The target was a DUF1842 domain-containing protein from Planctomycetia, with the sequence: MIKDLEKLLTGAKMTGQFTVTGKADKPPAKEEYTITLAQKIPEGDLWLIKANIKYGNTDKTFPIPLEIKWAGDTPVITLTNLSIPGLGTFSSRVVIYEGRYAGTWQHDKVGGHLFGTIERAEDSKKEEKK

The starting binder was an antibody Fv: VH: QVQLQQSDAELVKPGASVKISCKASGYTFDAVATHWAKQKPEQGLEWIGYIDQKNGETKYNEKFKGKATLTADKSSSTAYMQLNSLTSEDSAVYFCKRFMERHWGQGTTLTVSS VL: DIQMTQSPASLSVSVGETVTITCRASENVKGLLAWYQQKQGKSPQLLVYATNYLADGVPSRFSGSGSGTQYSLKINSLQSEDFGSYYCQHFYTLPFTFGGGTRLEIK

A model of the two together, with the target as the first chain:
């Protein structure tokens, strides 16, 4: 399971939407993450996720330490109160199953839901060859 | 900003035990464990082990099994390392640190002297 | 255990020079490698984690690189505050061993 999840996420593109709690009259906003590295750390449930995040004019890769818990064969990304200097404090719970993700996000006092699809690196490489 | 504050230097006799503390302040990212390292004067670093403060999980470098015991008190954000059956080989500076944290604890000097 | 071999063991250089310190692992550590700086009489501080990511507050003249079993720390335009000891450490398998260190001295 762990090695399969490393292979699934490394190089994967996560494309989807997020909502903001209390803003039900607004449509969900788009989001995109590219995971450049997903690596299990031999320390409890700890993983290092390097995510490339594009927002505005910024195209940066952020190294994120987080836990991944397992509900049977189903991984759940678990991030609790990660403080990033200059950006605030983040929490999240995200289920990954059958090429989709869904969960919650919290950034300081603001939060919501996020959901979308996962494109594997292997699938992207096959399409490039075409 | 996270700070790791260690307990004061110890001077102890051979055969005794000592308990070194490492208190975290500044934020509460509980997903990372507290690691411990040993450094003798003018020598390199040895990794001793870690404790996950969230659930009490410990892992040890085999060299330190039976010598070191790692515990934590989640309510006070403090990790502890007890060193047993002390000999002069245990005289060193001991550091605590956390994964991806820039600053280590300031170090606790242990001197084992007859 | 994975053995970490640093080279050189010591190095004398002038301010303004570019320095490269290397760390060789006895097994592939998959990029799970950190670099630390320890100034005389102080505790170590993290410089670089996961091969090439600078810790907050580390000057951009520091950079890390490598993969597999070979990793490097590079210091461009060495400053007087950069001398001290440098250590690598891997986080791939237990135990998380350190390299033997590199002592960087001003000429």
């Amino acid at each position: 399971m762990i090695k399969d999840l490393e292979k699934l996420l490394t190089g994967a593109k996560m494309t989807g939407q997020f909502t903001v709690t209390g803003k039900a009259d607004k449509p969900p906003a788009k989001e995109e993450y590219t995971i450049t590295l997903a690596q299990k750390i031999p320390e409890g449930d700890l993983w290092l996720i390097k995510a490339n995040i594009k927002y505005g004019n910024t195209d940066k890769t952020f190294p994120i330490p987080l836990e991944i818990k397992w509900a049977g064969d189903t991984p759940v990304i678990t991030l609790t109160n990660l403080s990033i200097p200059g950006l605030g404090t983040f929490s999240s719970r995200v289920v990954i199953y059958e090429g989709r993700y869904a969960g919650t996000w919290q950034h300081d006092k603001v939060g919501g839901h996020l959901f979308g699809t996962i494109e594997r690196a292997e699938d992207s490489k096959k399409e490039e060859k075409k | 900003q996270v700070q790791l504050q260690q307990s004061d230097a110890e001077l102890v006799k051979p055969g005794a035990s000592v308990k070194i503390s490492c208190k975290a302040s500044g934020y509460t990212f509980d997903a990372v464990a507290t690691h411990w390292a040993k450094q003798k004067p003018e020598q390199g670093l040895e990794w001793i082990g870690y404790i996950d403060q969230k659930n009490g999980e410990t892992k040890y470098n085999e060299k330190f099994k039976g010598k070191a015991t790692l515990t934590a008190d989640k309510s006070s954000s403090t990790a502890y390392m007890q060193l047993n059956s002390l000999t002069s080989e245990d005289s060193a500076v001991y550091f605590c640190k956390r994964f991806m944290e820039r600053h280590w604890g300031q170090g606790t000097t242990l001197t084992v002297s007859s | 255990d994975i053995q970490m071999t640093q080279s050189p063991a010591s190095l004398s250089v002038s301010v303004g020079e570019t320095v490269t310190i290397t760390c060789r692992a006895s097994e592939n550590v998959k990029g799970l490698l950190a670099w630390y700086q320890q100034k005389q009489g102080k505790s170590p501080q993290l410089l670089v984690y996961a091969t090439n990511y600078l810790a907050d507050g580390v000057p951009s003249r520091f950079s890390g690189s490598g993969s597999g079993t070979q990793y490097s720390l590079k210091i461009n335009s060495l400053q007087s505050e950069d001398f001290g000891s440098y250590y690598c450490q891997h986080f791939y398998t237990l135990p998380f061993t350190f390299g033997g260190g590199t002592r960087l001295e001003i000429k």

Residues are numbered sequentially along each chain, not by an antibody scheme, and those without a VH or VL label belong to the target. The site comprised several strands and nearby loops. One loop presented Pro42 to VL Phe96 and Glu43 to VH Ala33, VH His35 and VH Tyr50. On the strands, VH Phe29 lay against Pro65 and Leu82, VH Lys54 formed a salt bridge with Glu67, and two VL tyrosines met Pro63. All structures and changes in binding were computed predictions, and none was checked by measurement.

The first candidate, VH F29Y/K54R, was expected to be a much stronger binder than the start. VH Tyr29 kept the phenylalanine's contacts, extended them to Leu79 and Asn81, and hydrogen-bonded to the Pro65 backbone. Tyrosine suits a nonpolar patch with exposed backbone because it offers both a ring and a hydroxyl. VH Arg54 preserved the Glu67 salt bridge, and VH Tyr27 gained a hydrogen bond to the Ser83 backbone. Neither swap was tested alone, and both entered the parent sequence, the best design so far on which each candidate was built.

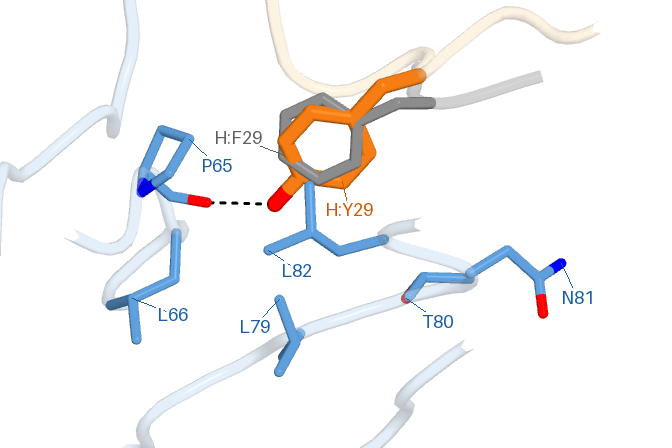
VH F29Y beside Pro65, Leu79, Asn81 and Leu82, with the old side chain gray, the new one orange and the target residues blue. The close-ups each come from a single predicted structure, whose polar contacts are dashed; the text counts only contacts that most of the models share.

VH V32L/VL Y53H left predicted binding about the same. Leucine touched Leu46 as valine had, while histidine retained Lys50 and Pro63 but lost Thr61. These modest changes appeared to be tolerated together, and the parent sequence stayed as it was.

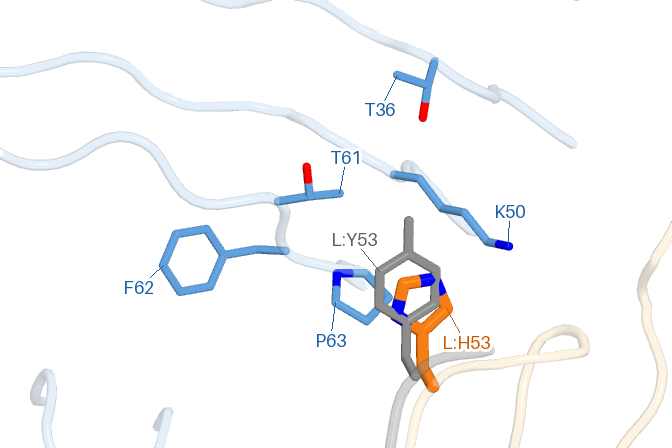
VL Y53H with Lys50, Thr61 and Pro63.

For VH Y27Q/VL Y53F, the predicted effect was negative. VH Tyr27 had lain along Asn81, Leu82 and Ser83, bonding to the backbone of Asn81 and Ser83, whereas glutamine offered only a hydrogen bond to Ser83. VL Phe53 kept the tyrosine's contacts, so the loss of the VH ring was the likelier cause.

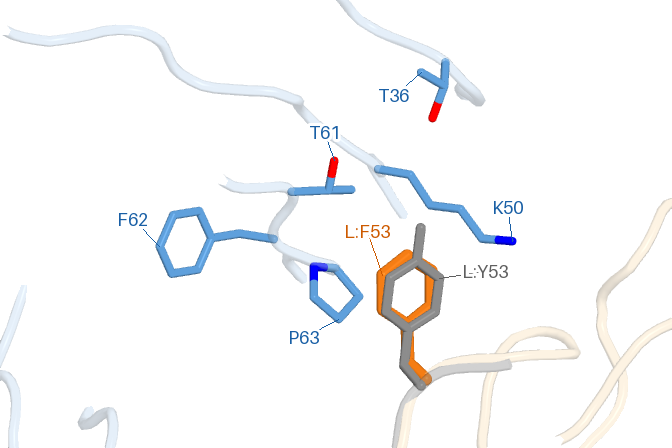
VL Y53F near Lys50, Thr61 and Pro63.

The candidate carrying VH Y27D/VL L32T was less likely to bind, by the model. Aspartate touched only Ser83 and made none of the tyrosine's backbone hydrogen bonds. Threonine stayed against Gln39 but no longer reached Leu48. Both swaps put shorter, more polar groups where larger side chains had covered the target, and either could have been costly.

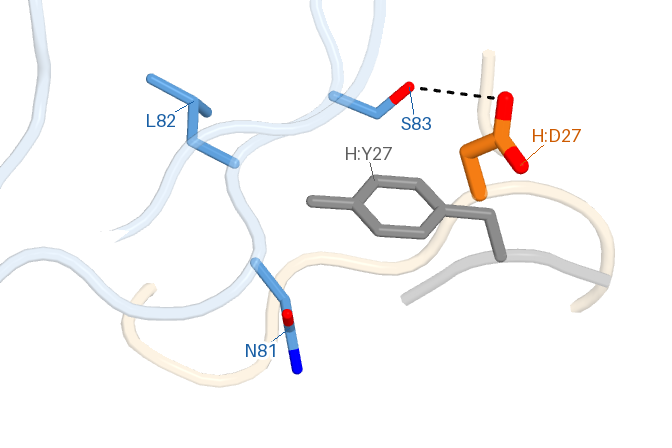
VH Y27D alongside Asn81, Leu82 and Ser83.

VH Y29F/F99Y was expected to be a far weaker binder. In the parent sequence, VH Tyr29 bonded to the Pro65 backbone and VH Phe99 rested on Ile41 and Leu46. The swaps removed a hydroxyl from the former site and introduced one beside the nonpolar residues of the latter. The candidate could not be placed reliably on the target, however, so there were no new contacts to test that explanation.

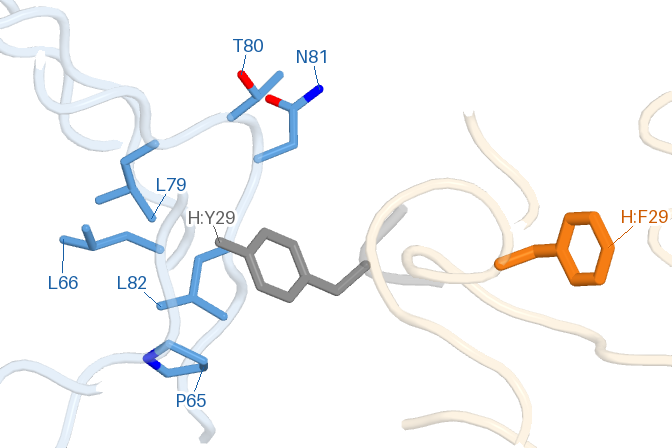
VH Y29F laid onto the earlier design's pose, near Pro65, Leu79, Asn81 and Leu82.

With VH Y50K/VL N52Y, the predicted effect was strongly negative. VH Tyr50 had leaned on Glu43 and bonded to the Gly44 backbone; lysine instead formed a salt bridge with Glu43 and bonded to the Pro42 backbone. VL Asn52 had only grazed Lys50, and its replacement settled on Pro63. The binder also shifted, and VH Tyr27 lost its hydrogen bonds to Asn81 and Ser83. The new local contacts apparently did not repay this disturbance elsewhere.

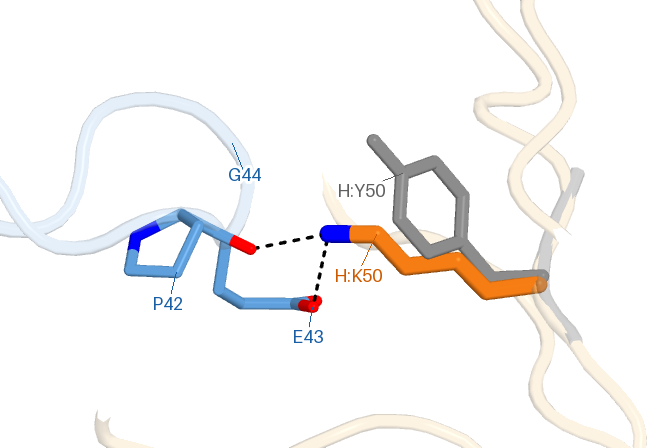
VH Y50K at Pro42, Glu43 and Gly44, with the old binder laid onto the new pose.

The swaps VH F99L/VL T93A made the antibody more likely to bind, by the model. Leucine kept the phenylalanine's contact with Ile41 and gave up Leu46, while alanine, like threonine, hardly reached Pro42. Nearby, VL Tyr92 gained contact with Gln39. Smaller side chains may have let the loops settle more comfortably, although the contacts did not clearly explain the gain. Both swaps joined the parent sequence.

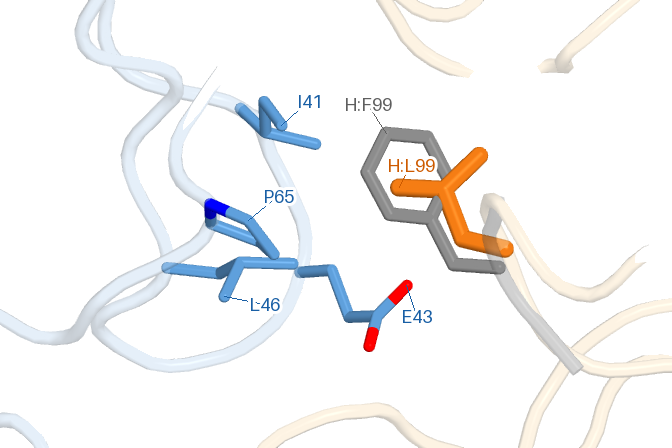
VH F99L among Ile41, Glu43, Leu46 and Pro65.

VH V32K/Y50K was expected to bind about as well as this new parent sequence and was not kept. VH Lys32 remained peripheral, as valine had been. VH Lys50 again exchanged the Gly44 hydrogen bond for one to Pro42 and paired with Glu43. Meanwhile, VH Leu99 gained Glu43, VH Tyr29 lost Leu79 and VH Met100 lost Pro65. Lysine at VH position 50 could therefore be tolerated in this setting, but its salt bridge came with no net advantage.

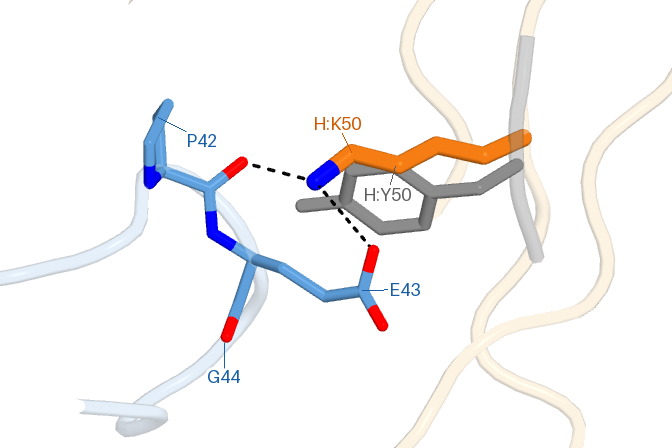
VH Y50K beside Pro42, Glu43 and Gly44.

A weaker binder was expected from VL A50L/L94I. The backbone of VL Ala50 had hydrogen-bonded to target Lys50; leucine lost that bond and lay against Leu37 and Leu48. VL Ile94 only brushed Pro42, where leucine had made full contact. VL Leu32 traded Leu48 for Ile41, and VL contacts with Gln39 and Thr61 were lost, suggesting that the altered shapes displaced their neighbors.

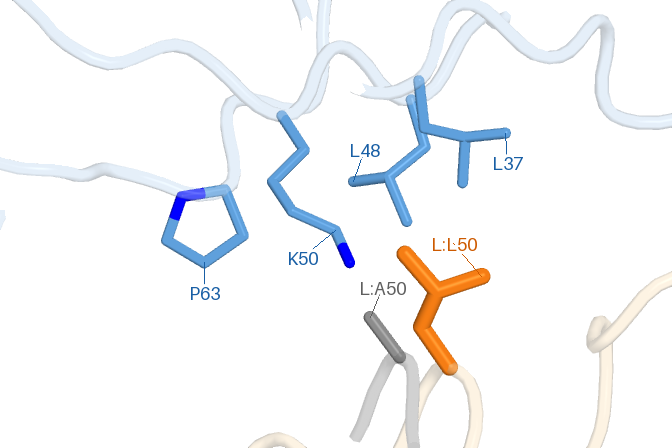
VL A50L with target Leu37, Leu48, Lys50 and Pro63.

By the model, VH Y27H/A33T was far less likely to bind. Histidine made no lasting contact with the target, abandoning the stretch from Asn81 to Ser83 that tyrosine had held. Threonine still touched and hydrogen-bonded to Glu43, which alanine had bound through its backbone, and VL Tyr92 lost Gln39. The result fitted a need for tyrosine's reach at VH position 27, though the second swap may also have contributed.

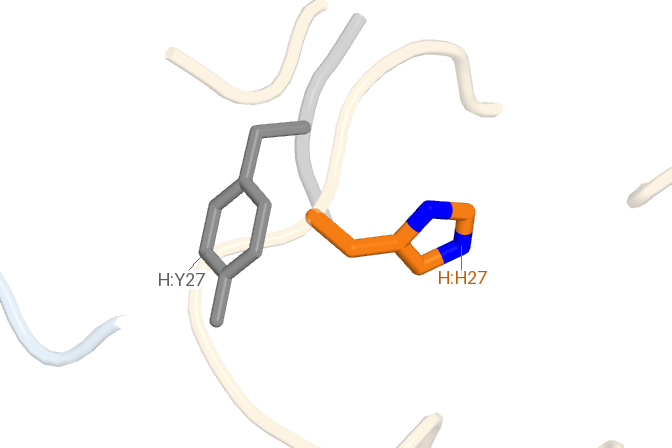
VH Y27H with the old binder laid onto the new pose and no target residue close enough to draw.

The predicted effect of VL A93V/L94V was negative. VL Val93 stayed at the margin of Pro42, as alanine had, and VL Val94 retained leucine's contact with that proline. VH Tyr50 even gained a hydrogen bond to the Pro42 backbone. The contacts did not account for the decline, though adjacent β-branched residues might have constrained the loop.

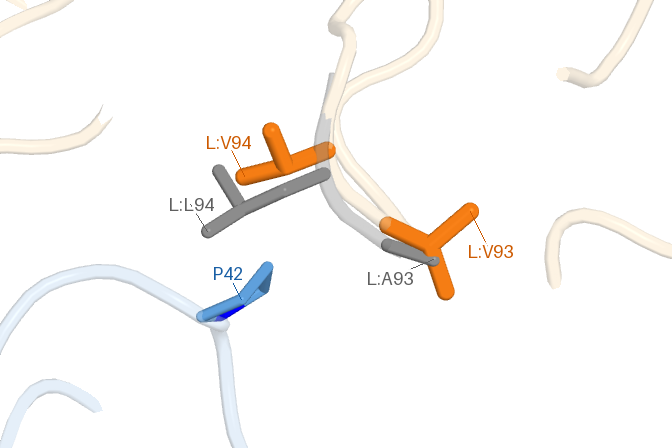
VL A93V/L94V next to Pro42.

VH A31P/VL L94F gave a candidate expected to be much weaker. VH Ala31 had touched Glu67, whereas proline had no persistent partner. VL Phe94 still met Pro42, but VH Tyr29 lost its packing against Pro65 and Leu79, and VL Tyr53 lost Lys50. Proline restricts the backbone and may have reshaped the loop carrying VH Tyr29, although a cost from the bulkier VL residue could not be excluded.

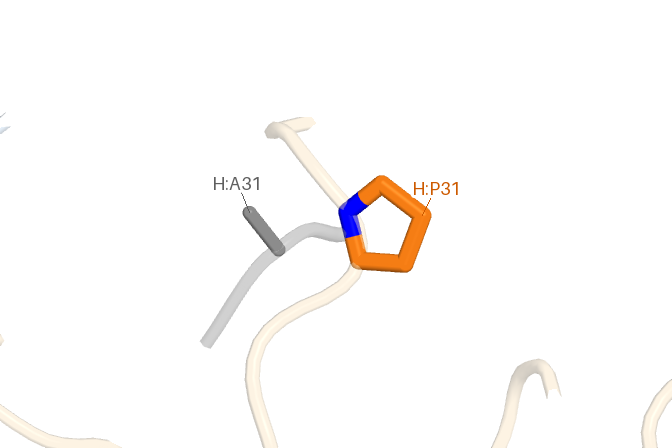
VH A31P with the old binder laid onto the new pose, without any target residue near enough to show.

Combining VH T34I/VL K30Y made binding less likely, by the model. Neither residue at VH position 34 engaged the target steadily, and VL Tyr30 lay on Gln39 as lysine had. VH Tyr29 lost Leu79, while VH Asp30 gained Thr80 and VL Leu32 gained Ile41. These mixed changes offered no clear explanation.

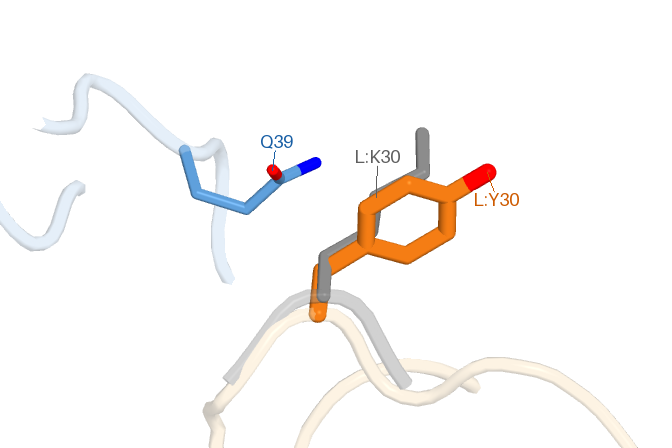
VL K30Y beside Gln39.

For VL A93R/L94V, the predicted effect was large and negative. Arginine, like alanine, scarcely touched Pro42, so it added bulk and charge without finding a partner on the target. Valine met Pro42 more loosely than leucine had, and VL Tyr92 lost Gln39. Because VL A93V/L94V shared the second swap and had declined less, arginine appeared less suitable than valine at VL position 93.

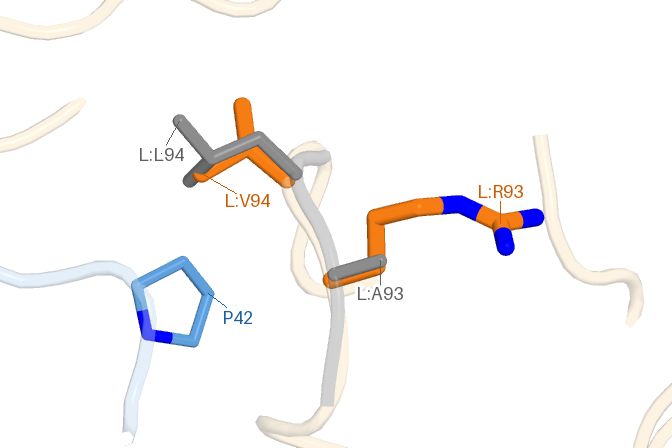
VL A93R/L94V near Pro42.

The VH Y29F/V32L candidate was expected to be a weaker binder. Without the hydroxyl, VH Phe29 lost the bond to the Pro65 backbone and only skimmed the patch that tyrosine had covered. VH Leu32, like valine, remained marginal to Glu43 and Leu46, while VL Tyr53 lost Lys50 and Thr61. VH V32L had earlier been part of a neutral pair, so the missing hydroxyl was the more plausible cause.

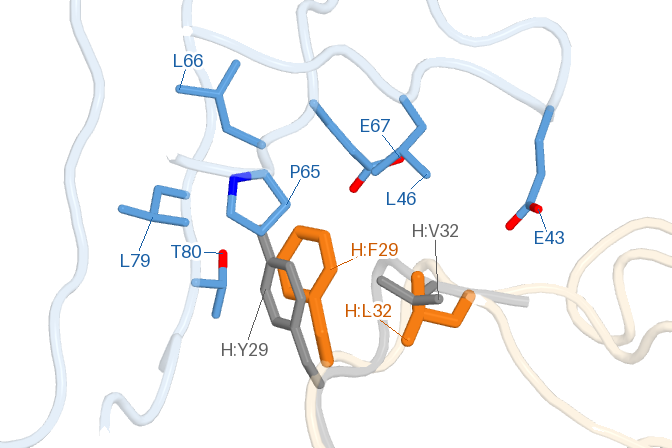
VH Y29F/V32L with Glu43, Leu46, Pro65, Leu79 and Thr80.

VH M100L/VL Y53L had a negative predicted effect. Methionine had spanned Leu48 and Pro65, but the shorter, branched leucine reached only Pro65. VL Leu53 kept Lys50 and Pro63 and lost Thr61. Histidine there had lost Thr61 in a neutral candidate, so the cost more probably lay in losing methionine's reach, the flat ring, or both.

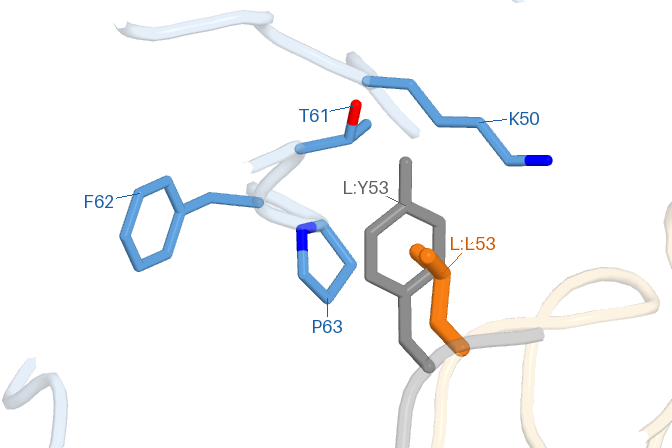
VL Y53L beside Lys50, Thr61 and Pro63.

With VL Y92W/F96Y, the antibody was less likely to bind, by the model. Tryptophan only grazed Gln39 and Pro42, whereas tyrosine had rested on Gln39. VL Tyr96 kept the ring contact with Pro42 and added a hydrogen bond to its backbone. However, VL Leu94 lost Pro42, VL Leu32 lost Leu48, and VL Lys30 exchanged its packing against Gln39 for a backbone hydrogen bond. The added bonds seemingly did not offset the lost packing.

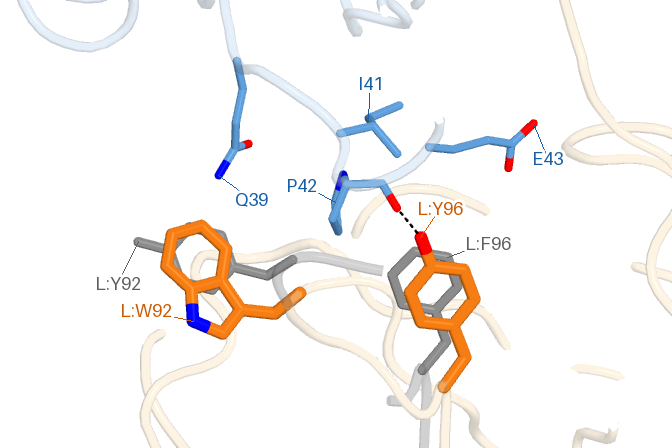
VL Y92W/F96Y with Gln39, Ile41, Pro42 and Glu43.

The best design overall carried VH F29Y/K54R/F99L and VL T93A. It had a confidently predicted interface and was expected to be a far stronger binder than the start. Its sequence was: VH: QVQLQQSDAELVKPGASVKISCKASGYTYDAVATHWAKQKPEQGLEWIGYIDQRNGETKYNEKFKGKATLTADKSSSTAYMQLNSLTSEDSAVYFCKRLMERHWGQGTTLTVSS VL: DIQMTQSPASLSVSVGETVTITCRASENVKGLLAWYQQKQGKSPQLLVYATNYLADGVPSRFSGSGSGTQYSLKINSLQSEDFGSYYCQHFYALPFTFGGGTRLEIK

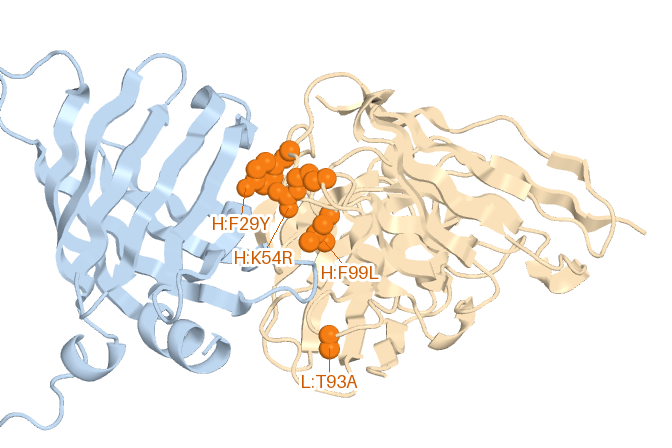
The whole final complex, with the target pale blue, the binder pale orange and the side chains that differ from the start as orange spheres.

Since the swaps came in pairs, the preferences at single positions remained inferences. The predictions most consistently favored tyrosines at VH positions 27 and 29, which combined ring packing with hydrogen bonds to the backbone of Asn81 and Ser83, and of Pro65, respectively. The best design also held Glu43 through VH Ala33, VH His35 and VH Tyr50, and met Glu67 with a positive charge at VH position 54. Its nonpolar contacts placed VH Leu99 on Ile41, VH Met100 across Leu48 and Pro65, VL Leu32 on Leu48, and VL Leu94 and VL Phe96 on Pro42. The rings of VL Tyr53 and VL Tyr92 covered Pro63 and Gln39, respectively.

The predictions further favored keeping alanine at VH position 31 and VL positions 50 and 93. They weighed against replacing VH Tyr27 or VH Tyr29, placing proline in their loop, shortening the side chains that reached Leu48, and reshaping those that packed around Pro42. An added salt bridge or hydrogen bond brought no predicted benefit when established contacts were lost alongside it.